Student: The target is an AsnC/Lrp ligand binding domain-containing transcription regulator from Alphaproteobacteria.

Target sequence: MSRTTVQARVESLERRGIIVGYTARLAEEISRRMVRAHVTIVAAPKASAAVVSALQRMPELRALYSVAGVFDLLAVVEAEDVPSLDAAIDKIGALEGVERTQSSIILSTKFER

Starting minibinder: SEEERNAHLAITIGTIVMERYGDRLDRAGMRREHYALARENYGITDEARLDSLWEYFRSNFLQ

Predicted structure:
């Protein structure tokens, strides 16, 4: 598998307006202290564009993927602490057109050298 | 449901692998890291379950 396969998938999603261009490389050291969640989303038929637009306006959004299977979208969100992350997850679930979500909170590993 | 939970897990693990390695791995390397993360962070050791999680991610997220 060449390096371009994963990159081509991301670029394809960006061209379709599903992914807002961004990078997780912004100050990796600062990112290690943020908390992150993966939120899989089922959207109502024909509501996907409206849901994508609303997600794009959320400052917590770090990535958005269109997926096949039982979910329509995967949102990667990031916040300074768990309560802020929970609020973002709740916001996503409350969006018009979102039928249901599942989320996993990913906490940064704390290491000392 | 259990199906939805497994799908969510497969996609979550796959997304972490993609974020960590980007385009530096081929398909086989991504599979290996998918299995490793499932084992190390989620305690999944059953080979059939590891296979199904990877296959779900591959077929529904990768092309």
């Amino acid at each position: 598998m060449s390096r371009t396969t994963v990159q081509a998938r991301v670029e394809s999603l960006e061209r379709r307006g599903i992914i807002v261009g961004y990078t997780a490389r912004l100050a990796e050291e600062i990112s290690r202290r943020m908390v992150r969640a993966h939120v899989t989303i089922v959207a109502a038929p024909k509501a996907s564009a409206a849901v994508v637009s609303a997600l794009q306006r959320m400052p917590e959004l770090r990535a958005l993927y269109s997926v096949a299977g039982v979910f329509d979208l995967l949102a990667v969100v990031e916040a300074e602490d768990v309560p802020s992350l929970d609020a973002a997850i709740d916001k996503i679930g409350a969006l018009e057109g979102v039928e249901r979500t599942q989320s996993s909170i990913i906490l940064s590993t704390k290491f000392e050298r | 449901s259990e199906e939805e939970r497994n799908a969510h897990l497969a996609i979550t693990i796959g997304t972490i692998v993609m974020e960590r390695y980007g385009d530096r791995l081929d398909r086989a390397g991504m599979r290996r890291e998918h299995y490793a993360l499932a084992r190390e962070n989620y305690g999944i050791t059953d080979e059939a379950r590891l296979d199904s999680l990877w296959e779900y991610f591959r077929s529904n997220f990768l092309q």

All structures and binding changes here come from a model's prediction of each variant's interface, not from measurement.

Up, down, or flat: where does the binder substitution I11G send predicted binding?

Tutor: Down, a long way. The binder's Ile11 rests against the target's Leu74, while the glycine variant cannot be placed with confidence. Glycine removes a hydrophobic side chain and may also destabilize the first helix.

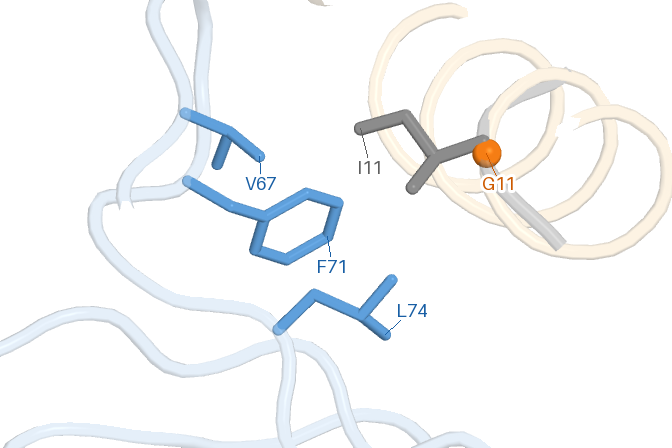
I11G overlaid on the earlier pose, with the old side chain gray, the new residue orange, and target residues Val67, Phe71 and Leu74 blue. The close-ups each come from a single predicted structure, whose polar contacts are dashed; the text counts only contacts that most of the models share.

Student: How would you describe the expected impact of I11L?

Tutor: Strongly positive, and this variant becomes the incumbent, the design to beat. Leu11 meets the target's Val67 instead of Leu74, and the binder's Ile16 gains contact with the target's His38. Leucine branches farther from the backbone than isoleucine, which probably suits both the helix and this hydrophobic patch.

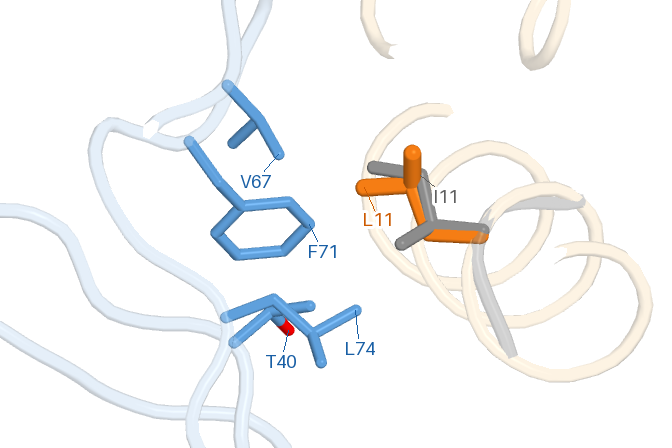
I11L beside target residues Thr40, Val67, Phe71 and Leu74.

Student: Would the I16R variant bind the target better or worse than the incumbent?

Tutor: Far worse, by prediction. Ile16 lies against the target's His38, near Ile106, but with arginine no reliable arrangement emerges. A long, charged side chain may be hard to accommodate there.

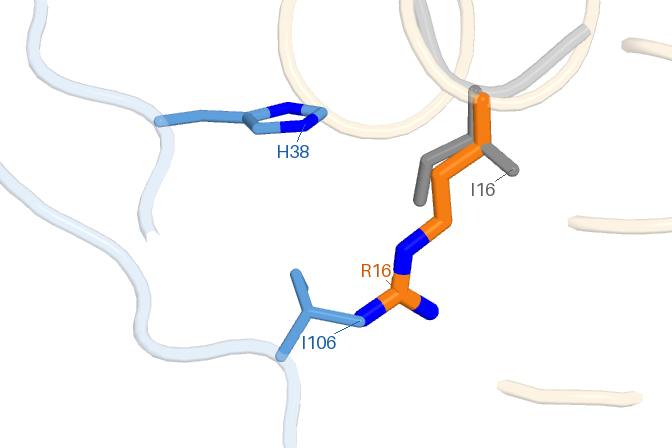
I16R overlaid on the earlier pose, beside target residues His38 and Ile106.

Student: Would the incumbent lose grip with R5A?

Tutor: No, its predicted grip stays about the same. Arginine and alanine alike only graze the target's Gln102 from this first-helix position, so there seems little to lose. Arg5 stays.

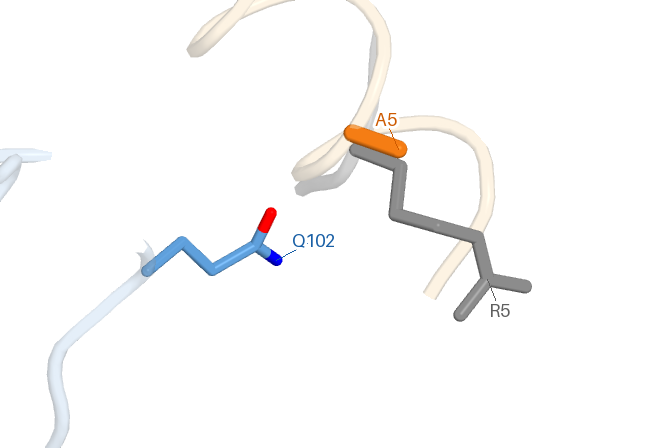
R5A beside target residue Gln102.

Student: Up, down, or flat for N60Y, in the third helix?

Tutor: Down, in the model. Asn60 hydrogen bonds to the backbone of the target's Ala68 and Gly69. Tyrosine keeps the backbone-to-backbone bond with Ala68 but merely leans on Gly69, and the binder's Glu4 loses contact with the target's Val70. The large ring may sit awkwardly against this loop.

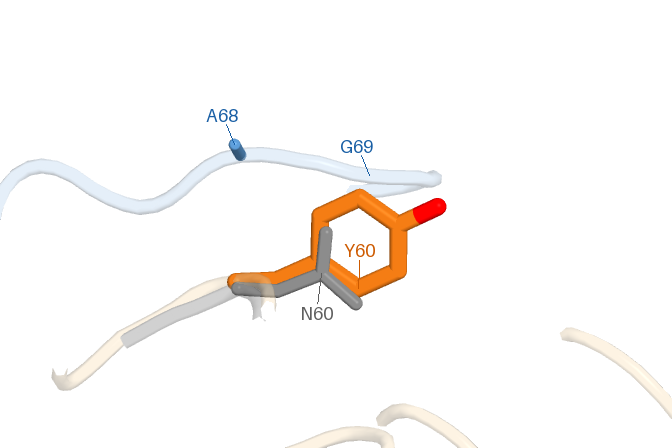
N60Y beside target residues Ala68 and Gly69, with the old binder overlaid on the new pose.

Student: What impact is expected from T15V, back in the first helix?

Tutor: Positive, most likely, and it joins Leu11 in the incumbent. Valine keeps threonine's contacts with the target's His38 and Leu74 and adds Tyr65. Replacing a hydroxyl with a methyl plausibly suits this largely nonpolar patch of strands. Elsewhere, the binder's Ile16 reaches the target's Ile106, while the binder's His8 loses a hydrogen bond to the backbone of the target's Ser104.

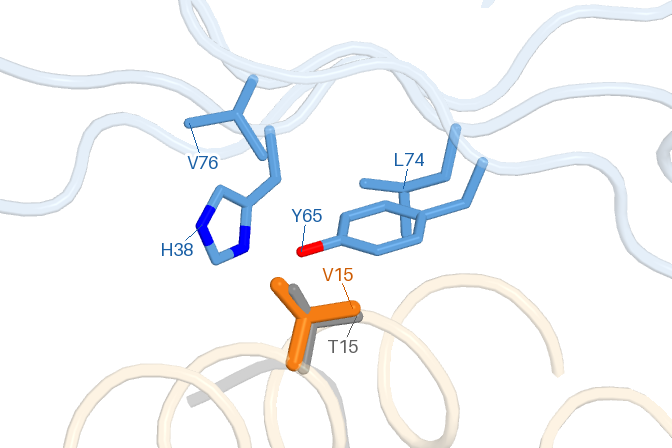
T15V beside target residues His38, Tyr65, Leu74 and Val76.

Student: Would R20E bind better or worse than this incumbent?

Tutor: Neither; the prediction is about the same, so Arg20 stays. Glutamate gives up arginine's contact with the target's Phe111, while the binder's Met18 picks up the target's Tyr65. These changes may offset each other, or both may matter little.

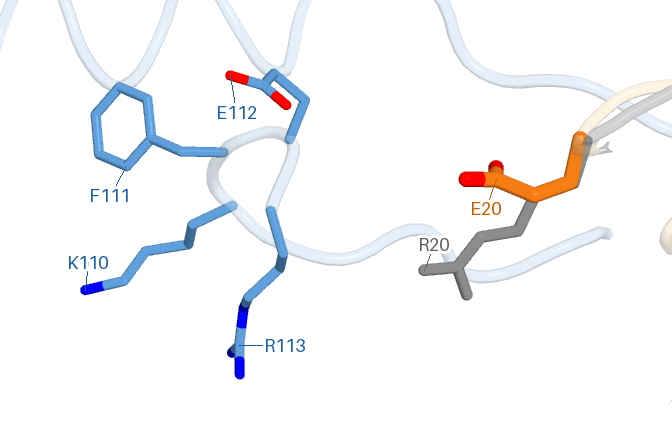
R20E beside target residues Lys110, Phe111, Glu112 and Arg113.

Student: If H8S were made, would the binder lose grip?

Tutor: Yes, its predicted grip loosens sharply. From the first helix, His8 hydrogen bonds to the target's Thr40 and Ser104 and nestles among Phe71, Gln102 and Ser103. Serine keeps the Thr40 bond and still touches Phe71 and Gln102, but loses Ser103 and Ser104. It appears too short to span the site.

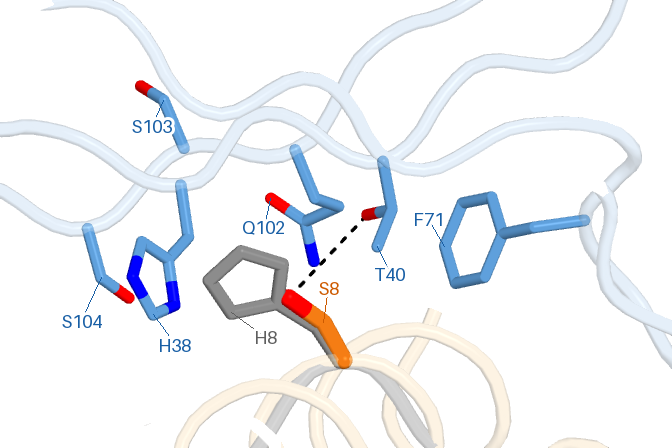
H8S beside target residues Thr40, Phe71, Gln102, Ser103 and Ser104.

Student: The next step is I16S. Up, down, or flat?

Tutor: Up, by prediction, and Ser16 is carried forward. Serine only brushes the target's His38 and Ile106, where isoleucine sits snugly. Meanwhile the binder's Glu4, Met18 and Glu19 gain contact with the target's Val70, Tyr65 and Arg36, respectively, though the binder's His8 packs less against the target's Ser104. Perhaps a small residue lets the helix settle better, which would also fit the arginine result.

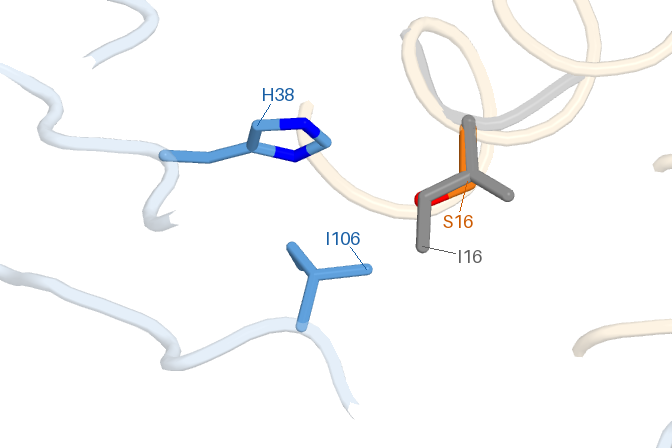
I16S beside target residues His38 and Ile106, with the old binder overlaid on the new pose.

Student: How would you describe the impact of V15Y?

Tutor: Negative, the model suggests. Tyrosine retains valine's contacts with the target's His38, Tyr65 and Leu74 and adds Val76. However, the binder's Leu11 comes away from the target's Val67, and its Met18 from Tyr65. The ring probably props the surfaces apart, gaining contact at its neighbors' expense.

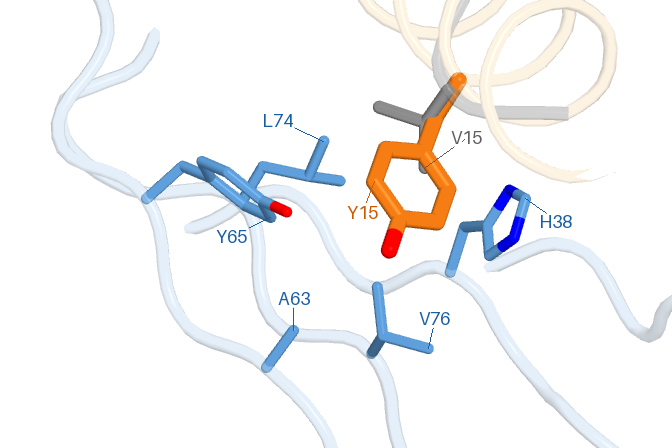
V15Y beside target residues His38, Tyr65, Leu74 and Val76.

Student: Is E4N expected to bind better or worse than the incumbent?

Tutor: About the same, so Glu4 stays. Near the start of the first helix, it forms a salt bridge with the target's Arg100 and lies against Val70 and Phe71. Asparagine only skims them, which suggests these contacts are dispensable, perhaps because water competes well for an exposed charge pair.

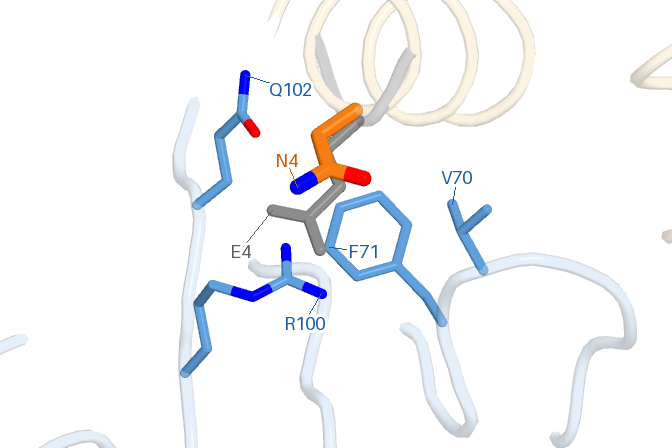
E4N beside target residues Val70, Phe71, Arg100 and Gln102.

Student: Would E19Y, farther along that helix, cost any grip?

Tutor: Yes, the modelled grip loosens. Glu19 makes a salt bridge with the target's Arg36 and a hydrogen bond with His38. Tyrosine still touches Arg36 but makes neither bond, and the binder shifts position. The carboxylate seems to help locate this end of the helix.

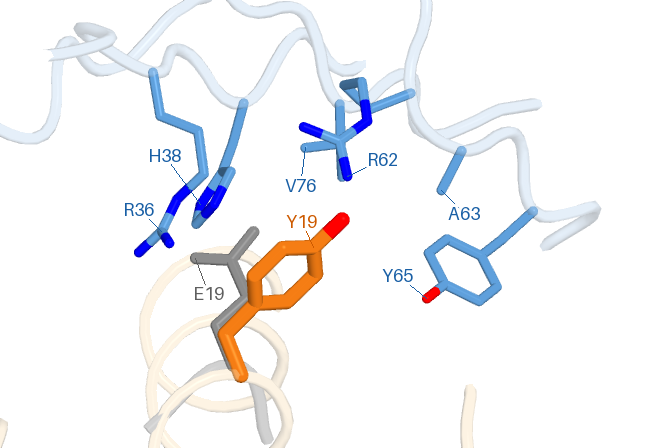
E19Y beside target residues Arg36, His38, Tyr65 and Val76.

Student: Up, down, or flat for N60H?

Tutor: Flat, in the prediction, so Asn60 remains. Histidine keeps the contact and backbone bond with the target's Ala68 but loses the bond to Gly69. Tyrosine loses that bond too, so its poorer showing more likely reflects its bulk.

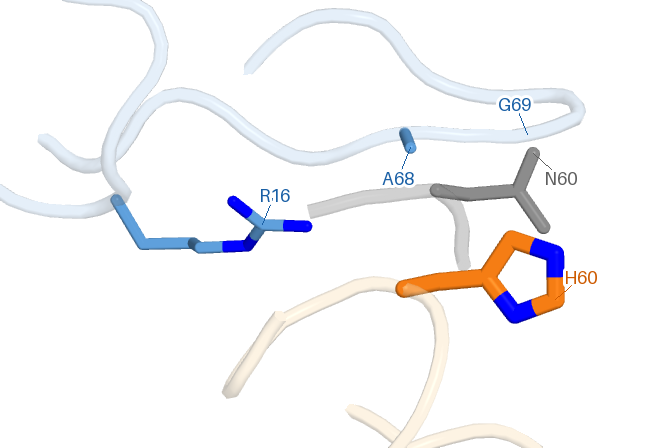
N60H beside target residues Arg16, Ala68 and Gly69.

Student: What is the predicted impact of H8N?

Tutor: Strongly negative. His8 links the target's Thr40 and Ser104, whereas the asparagine variant has no dependable placement to inspect. Taken with serine, this suggests that polarity is not enough, and that the ring's reach and shape matter.

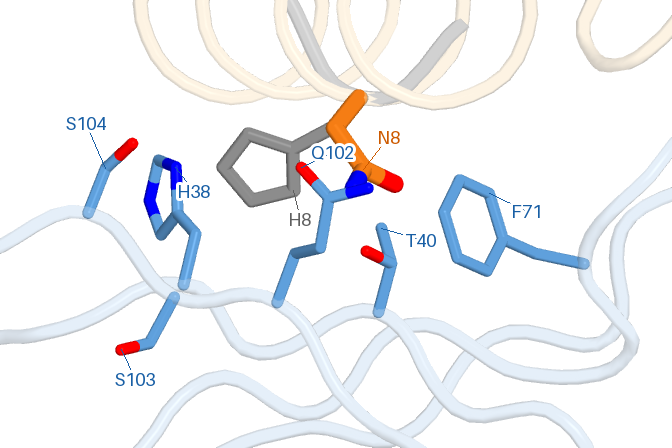
H8N overlaid on the earlier pose, beside target residues Thr40, Phe71, Gln102, Ser103 and Ser104.

Student: Would R20I bind better or worse?

Tutor: Neither, as computed, and it is not kept. In the current incumbent Arg20 has no lasting contact with the target, and isoleucine only just reaches the target's Ala8. The position looks peripheral.

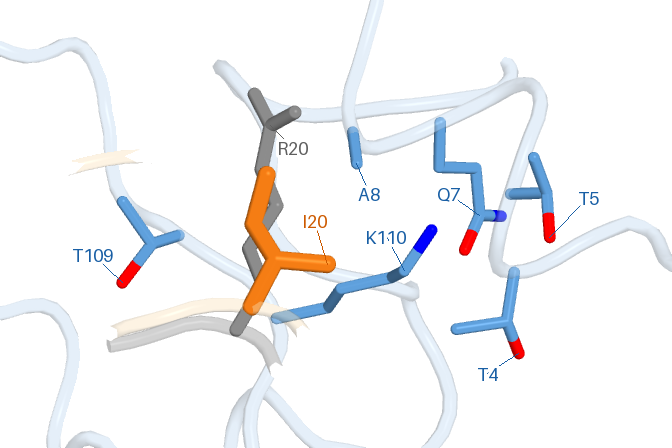
R20I beside target residues Thr5, Gln7, Ala8 and Lys110.

Student: Would the binder lose grip with E40R, in the second helix?

Tutor: No, its predicted grip is essentially unchanged, and Glu40 stays. Neither side chain holds a contact with the target, which probably explains why reversing the charge is tolerated. The binder's Glu4 slips off the target's Val70 without evident cost.

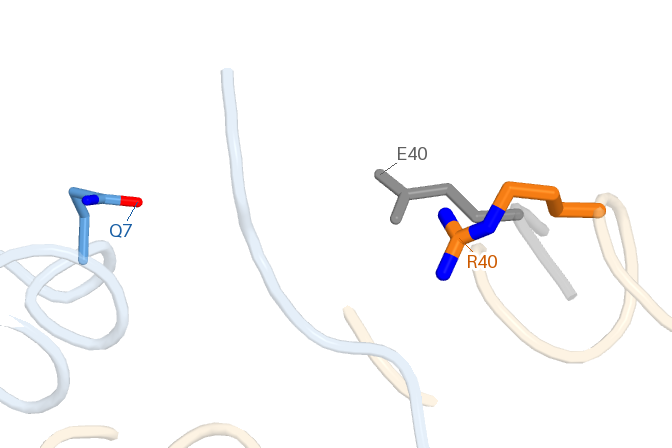
E40R beside target residue Gln7.

Student: Which design comes out best overall?

Tutor: The I11L/T15V/I16S variant, which has a confidently modelled interface and is predicted to bind far better than the start.

Its sequence: SEEERNAHLALTIGVSVMERYGDRLDRAGMRREHYALARENYGITDEARLDSLWEYFRSNFLQ

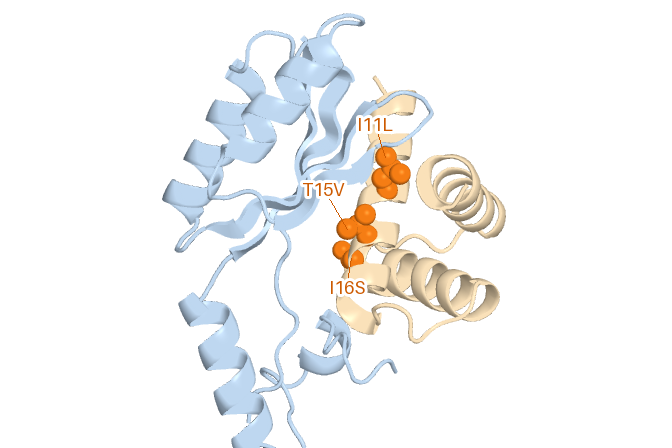
The whole final complex, with the target pale blue, the binder pale orange, and the I11L/T15V/I16S side chains as orange spheres.

Student: So what does this target want from a binder?

Tutor: The predictions favor a helix laid across the target's strands, with well-fitted hydrophobic residues between two polar anchors. In the middle, the binder's Leu11 meets the target's Val67, and the binder's compact Val15 meets the target's His38, Tyr65 and Leu74. The anchors are His8, bonded to the target's Thr40 and Ser104, and Glu19, paired with the target's Arg36 and His38. A small serine is preferred at binder position 16.

From the third helix, asparagine or histidine at position 60 holds the target's Ala68. The binder's Tyr56 bonds to the backbone of the target's Val70, and the binder's Phe61 covers the target's Tyr65 and Val67, though no step tests those two positions.

The predictions disfavor glycine at binder position 11, serine or asparagine at 8, arginine at 16, and tyrosine at 15, 19 or 60. Positions 4, 5, 20 and 40 tolerate the substitutions tried, but gain nothing from them.